User: LuxU, a bacterial phosphorelay protein, presents helices where hydrophobic side chains lie among glutamates and serines. How can a binder cover the greasy parts without stranding polar groups away from water?

The target is: MDLLNKNKIDTLASEIGQENVPVLLGIFLSELASYEETLRGQEHGDSEYLKEVSHALKSSAASFGADKLCAKAIEIDSMVKLGLDMDVVAEHDDLQRLLKETRERYERLQPSSEA

The starting 94-residue minibinder is: SPPVTLKQFKTFLAILFGLAANIIEILEKLGLYKEAKKVAEEGYEVAKAQIEKFKKELEEEAKTDDVLRELEGLDEQADNLGEAVEDLAEKILQ

A model of the two together, with the target as the first chain:
Amino acid sequence: MDLLNKNKIDTLASEIGQENVPVLLGIFLSELASYEETLRGQEHGDSEYLKEVSHALKSSAASFGADKLCAKAIEIDSMVKLGLDMDVVAEHDDLQRLLKETRERYERLQPSSEA
Amino acid sequence: SPPVTLKQFKTFLAILFGLAANIIEILEKLGLYKEAKKVAEEGYEVAKAQIEKFKKELEEEAKTDDVLRELEGLDEQADNLGEAVEDLAEKILQ
């Protein structure tokens, strides 16, 4: 499962126009950075932040082709909604690491897009 | 590169507005008003700049009242992000 699915990026480009892709990717990168900072600043046992961030990531990660992040977000969101046992500390750490990895991978798409 | 069509532009802004709104909602639920305000500011500035750019391109080619009316609708949606910035600024000060 990919950190970045190029086919989904290409599909997005066809839907919105190639020149608009970097603009939306900039917003996506800001989203990922916000969630990274949010999770870093919180106690790892608090599942509310994990729940809300995972729920938000399902659609945005899918739209931008972040399949690995999307799959993780779906897994966490489903466990929370169904009341299933999960190691909240471990899932928090895993999501935090994957957010960082995904953001770093997508930053390589936009090396000249500094704001 | 081929010029962006009206259909592509509408899809672009719909995704931008939807993404920004979703992110703002989650960050507000978590009490992260500074982060939410940053997203709203970025979304607003990007949307307004892109609408103005696209509007100027249409005026150079050939315009129809229907297309200009649709751009006004998109401009109003972008203004909602500007209102969110002001609301979030008030929450930060509380």

Expert: We can compare each design with the running best, initially the starting sequence. All structures and binding effects here are computed, so experiments might show something different.

User: Would I26K bind the target more weakly than the running best, or more strongly?

Expert: Probably neither; the prediction is roughly equal. Ile26, in the binder's first helix, rests against target Glu52 and Ala56. Lysine keeps only Ala56 and forms no salt bridge with the glutamate. Ile26 stays.

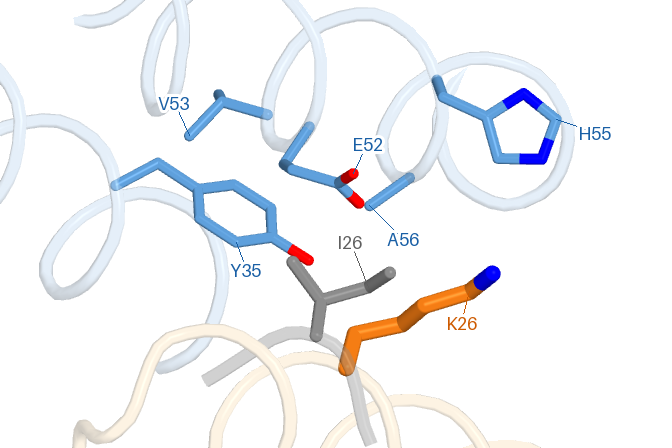
I26K near target Glu52 and Ala56, with the old side chain gray, the new one orange and target residues blue. Each close-up shows one of several predicted models, with close polar atoms joined by dashes; the text follows the consensus of the predictions, so the two can differ.

User: Is L30M worth pursuing for binding?

Expert: Not for binding, which is predicted to hold. Leu30, in the first helix, touches target Glu48, Tyr49 and Glu52, and its backbone hydrogen-bonds to Tyr49. Methionine retains only the packing against Tyr49, suggesting the rest adds little. Leu30 stays.

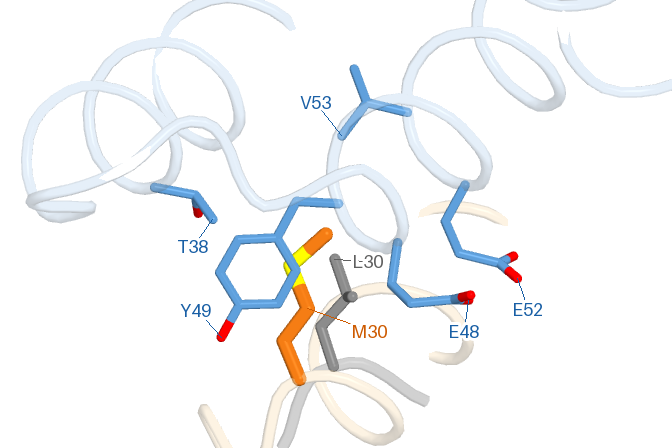
L30M beside target Glu48, Tyr49 and Glu52.

User: Assess whether V4R is likely to gain or lose affinity.

Expert: It is predicted to lose affinity. Val4, in a binder loop, leans on target Glu19. Arginine finds no lasting partner despite its opposite charge, and binder Leu30 loses target Glu48. Compact valine may simply settle more readily here.

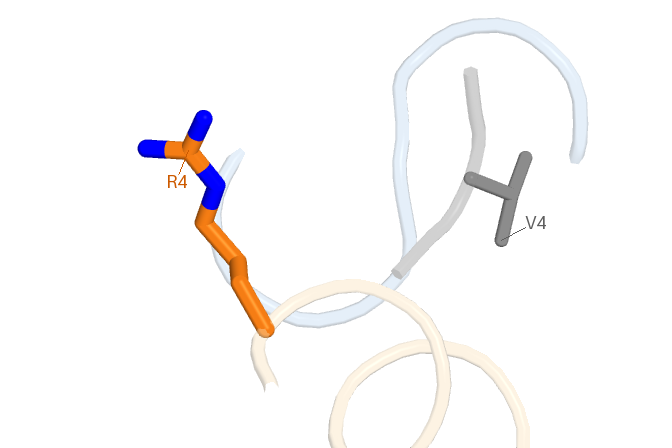
V4R, with the old binder laid onto the new pose and no target residue close enough to draw.

User: Describe how E42S binds compared with the running best.

Expert: It is expected to bind about equally. Glu42, in the second helix, gives up its hydrogen bond to target Ser30, while binder Leu19 gains target Ser60. The bond may be worth little, or the new contact may compensate. Glu42 stays.

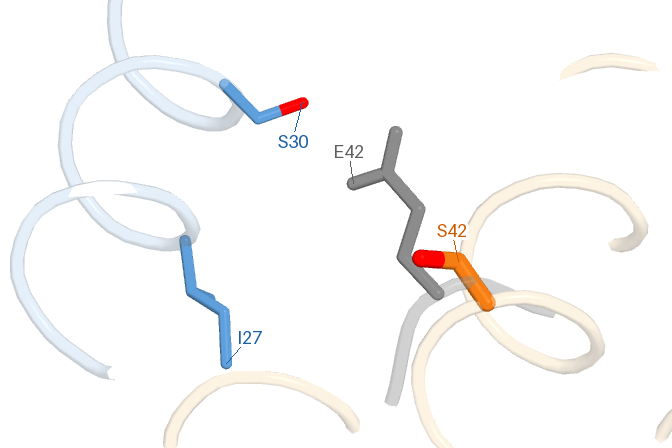
E42S beside target Ile27 and Ser30.

User: Is the interaction likely to be reinforced by L27V?

Expert: No, it is predicted to be undermined. Leu27, in the first helix, grazes target Thr38, whereas valine makes no stable contact. Binder Leu19, Asn22 and Ile23 actually gain packing, so the contacts don't explain the loss.

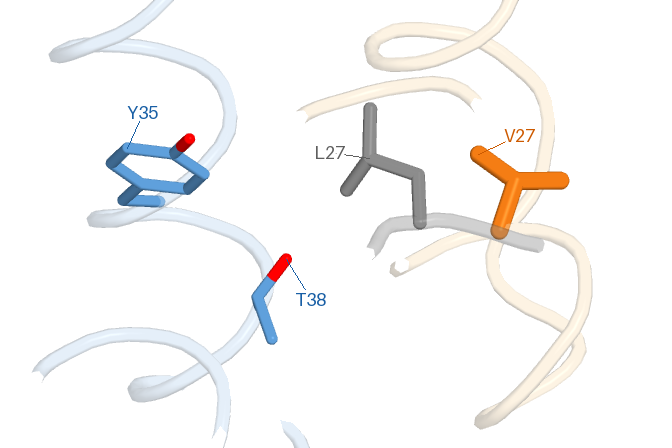
L27V near target Tyr35 and Thr38.

User: Would the binder bind better or worse after E59P?

Expert: Better, by prediction, making this the running best. Neither residue at this loop position holds onto the target, but binder Lys53 gains a salt bridge with target Glu19. Proline restricts the backbone and may help indirectly by positioning the adjoining second helix.

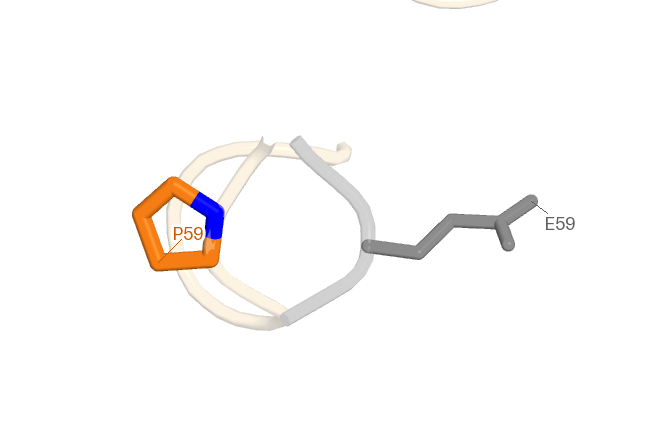
E59P, with the old binder laid onto the new pose and no target residue within drawing range.

User: Would Q8T/T11M bind more weakly or more strongly?

Expert: More weakly, the predictions say. In the first helix, Gln8 hydrogen-bonds to the backbone of target Ser14 and touches Glu15 and Ile16; the shorter threonine keeps only Ile16. Binder Thr11 sits against target Ile16, while methionine merely brushes it and Glu15. The salt bridge from binder Lys53 also disappears. Neither change can be blamed alone.

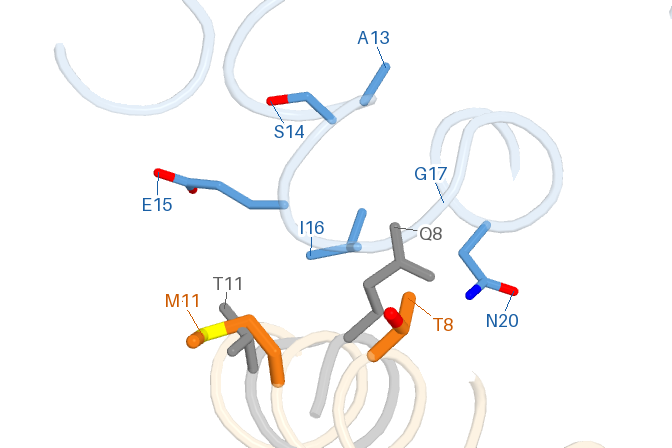
Q8T/T11M near target Ser14, Glu15 and Ile16.

User: Is L19I worth pursuing?

Expert: Yes, it is predicted to bind better and becomes the running best. Leu19, in the first helix, meets target Ile27 and Phe64; isoleucine keeps Ile27 and trades Phe64 for Glu31 and Ser60. Binder Ile23 and Ile26 gain target Tyr35, though some other contacts lapse. Branching nearer the backbone may seat the helix better.

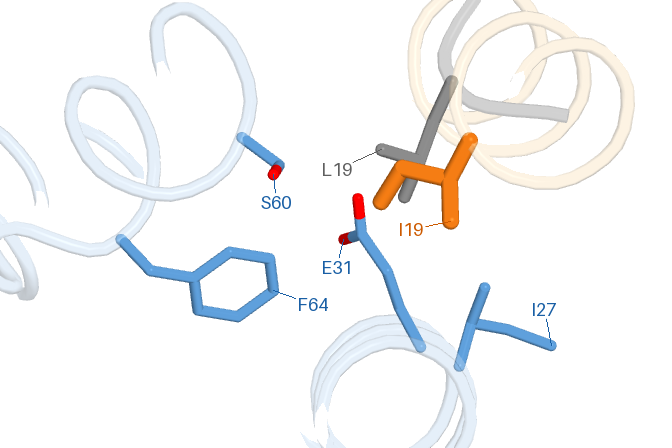
L19I among target Ile27, Glu31, Ser60 and Phe64.

User: Is I19D likely to gain or lose affinity?

Expert: A loss is expected. Aspartate gives up isoleucine's packing and puts a negative charge near target Glu31. Binder Asn22 and Lys29 also lose contacts. Repulsion and the cost of burying a charge are plausible causes.

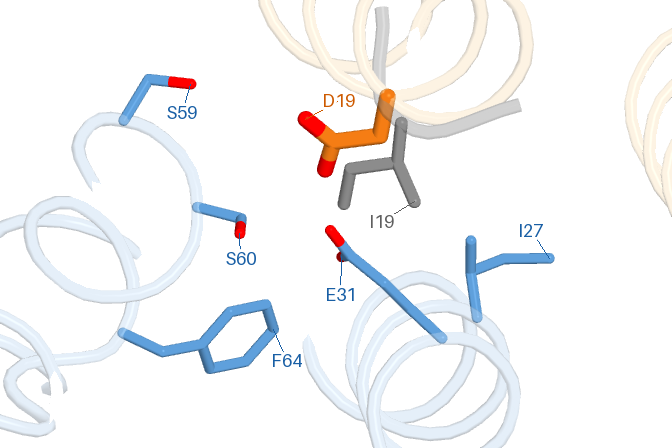
I19D near target Ile27, Glu31 and Ser60.

User: Describe how F9V/F12I compares with the running best.

Expert: Its predicted binding is far weaker. In the first helix, Phe9 skims target Asn20, which valine fails to hold. Binder Phe12 nestles among target Ile16, Asn20, Val23 and Leu24, and isoleucine loses Val23. Binder Val4 releases target Glu19, and binder Gln8 loses its hydrogen bond. Removing both rings may unsettle this end of the interface, though their separate roles are unresolved.

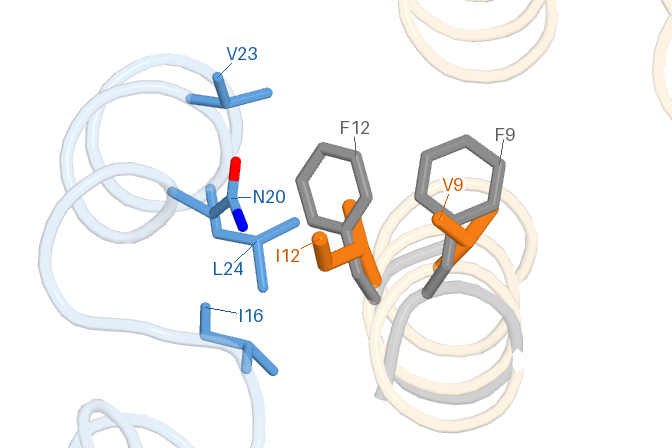
F9V/F12I beside target Ile16, Asn20, Val23 and Leu24.

User: Is I15V likely to reinforce the interaction?

Expert: No, it is computed to weaken it. Both side chains reach target Leu24 from the first helix, so the contacts offer no clear explanation. Valine, one carbon smaller, may fill the space less fully.

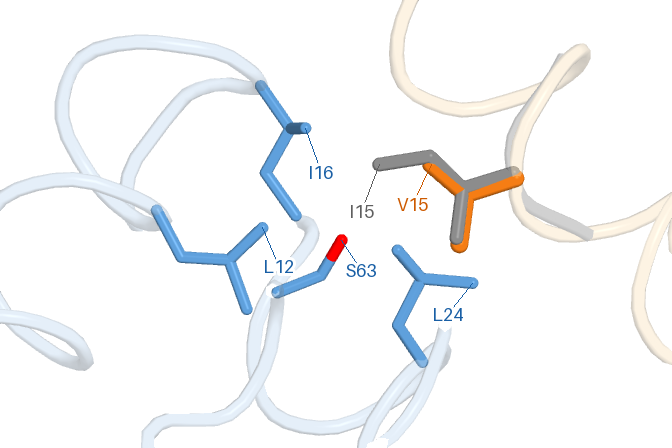
I15V near target Leu12, Ile16, Leu24 and Ser63.

User: Would binding be better or worse after L30K?

Expert: Neither; it is expected to be similar. Binder Leu30 now touches target Thr38 and Tyr49. Lysine keeps Tyr49 and hydrogen-bonds to target Gln42, while binder Ile26 loses target Glu52. These shifts may cancel, and Leu30 stays.

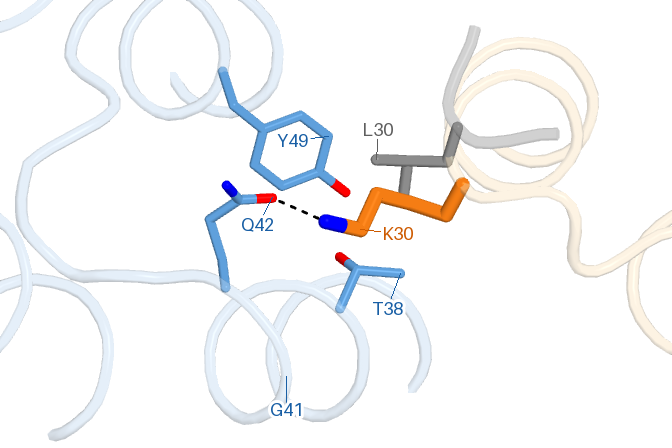
L30K beside target Thr38, Gln42 and Tyr49.

User: Would E57D bind more weakly or more strongly?

Expert: Roughly equally, by prediction. Glu57, in the second helix, lies near target Glu19. Aspartate keeps the same charge nearby, so any repulsion presumably persists. Glu57 stays.

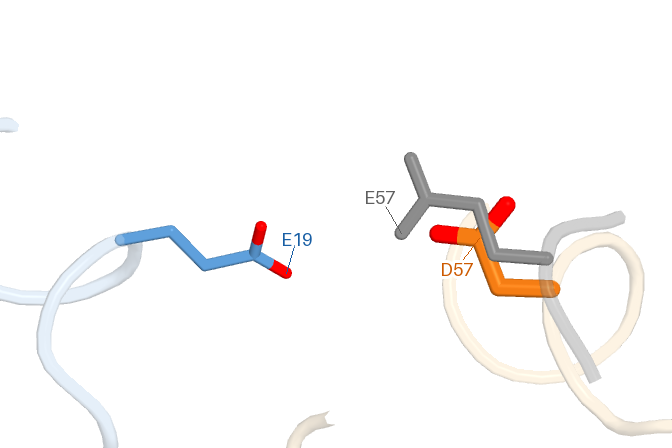
E57D near target Glu19.

User: Is L27G/L30S worth pursuing for binding?

Expert: Yes, modelled binding improves, and both changes enter the running best. Glycine loses Leu27's glancing contacts with target Ser34 and Thr38; serine keeps target Tyr49 but drops Thr38. In the binder's second helix, Val39 now meets target Ser30, while Glu42 hydrogen-bonds to that serine and touches target Ile27. Less bulk may let this helix settle closer. Yet L27V was unfavorable, so smaller is not automatically better, and neither change earns the credit alone.

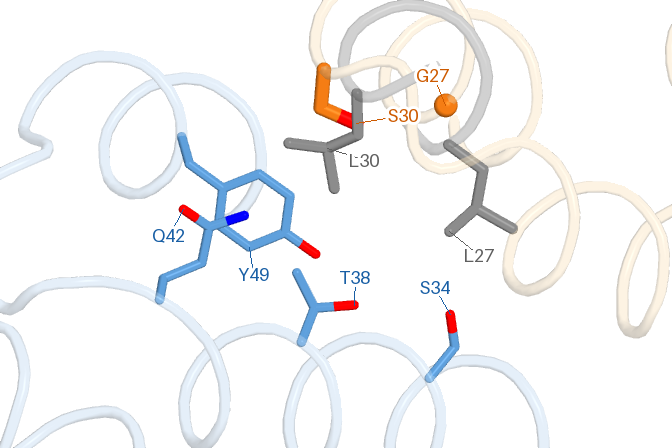
L27G/L30S near target Ser34, Thr38 and Tyr49.

User: Assess whether S30K/L32N is likely to gain or lose affinity.

Expert: Likely neither; predicted affinity holds. Lysine retains serine's contact with target Tyr49 and adds a salt bridge to target Asp46. In the binder's loop, asparagine replaces Leu32's packing against target Thr38 with faint contacts, and binder Lys29 loses packing against target Glu52. Gains may offset losses; neither change is kept.

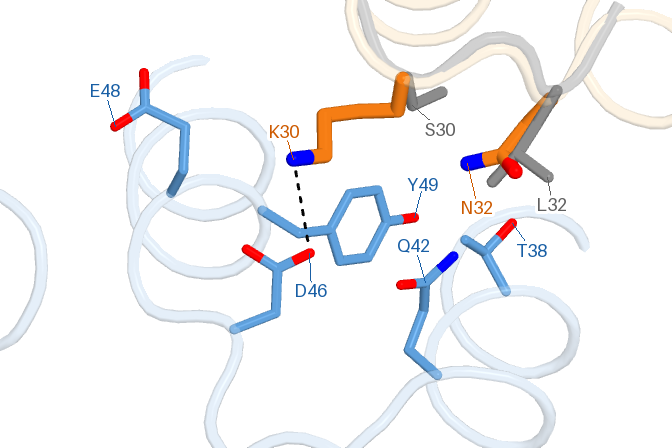
S30K/L32N near target Thr38, Asp46 and Tyr49.

User: How does F12H bind compared with the running best?

Expert: About the same, as modelled. Histidine preserves phenylalanine's contacts with target Ile16, Asn20, Val23 and Leu24, suggesting that a more polar ring also fits. Binder Gln50 gains a hydrogen bond to target Asn20, while binder Val46 loses target Ile27. Phe12 stays.

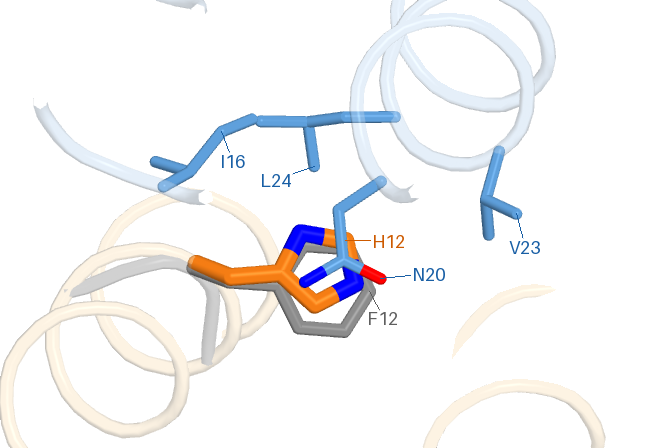
F12H among target Ile16, Asn20, Val23 and Leu24.

User: Is the interaction likely to be reinforced by I15L/E35S?

Expert: No, it is predicted to stay much as it is. Leucine matches isoleucine's size and still meets target Leu24. In the second helix, Glu35 only grazes target Ser34 and Thr38, whereas serine hydrogen-bonds to target Ser34 and Glu37. Binder Val46 loses target Ile27. The new bonds may merely replace bonds to water, and neither change is kept.

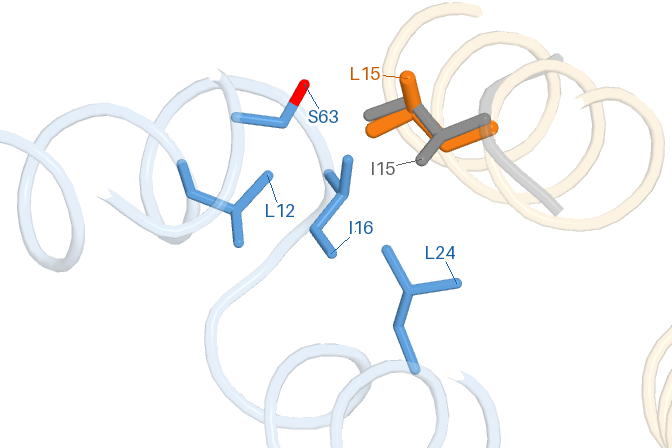
I15L near target Leu12, Ile16, Leu24 and Ser63.

User: Which design is best overall?

Expert: The one carrying L19I/L27G/L30S/E59P, which is predicted to bind far better than the start and has a confidently modelled interface.

Its sequence is: SPPVTLKQFKTFLAILFGIAANIIEIGEKSGLYKEAKKVAEEGYEVAKAQIEKFKKELPEEAKTDDVLRELEGLDEQADNLGEAVEDLAEKILQ

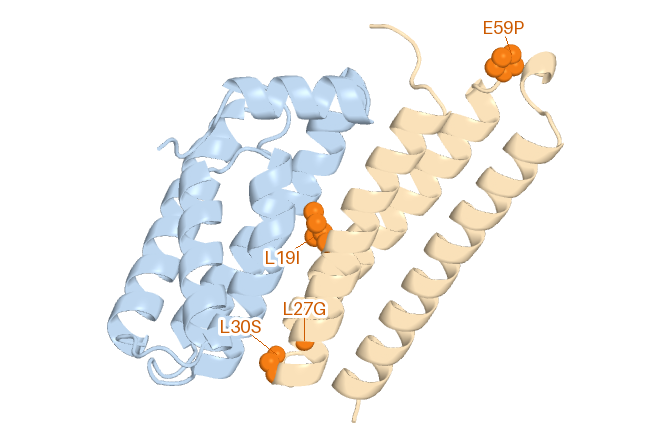
The final complex, with the target pale blue, the binder pale orange and side chains differing from the start as orange spheres.

User: What does this target want from a binder?

Expert: The predictions favor a largely hydrophobic first helix. That means a ring at binder position 12, phenylalanine or histidine, against target Ile16, Val23 and Leu24, a side chain of isoleucine's size at 15, and isoleucine at 19 against target Ile27. Binder Ile23 and Ile26 extend the packing to target Tyr35, although lysine was tolerated at 26 in the starting design.

Around this core, they favor keeping binder Val4, Gln8 and Thr11, pairing Gly27 with Ser30, and placing proline at 59. Binder Lys29 and Lys53 meet target Glu52 and Glu19, but extra polar contacts do not reliably improve predicted binding.

They argue against aspartate at binder position 19, near target Glu31, as well as arginine at 4, valine at 15 or 27, Q8T/T11M and especially F9V/F12I.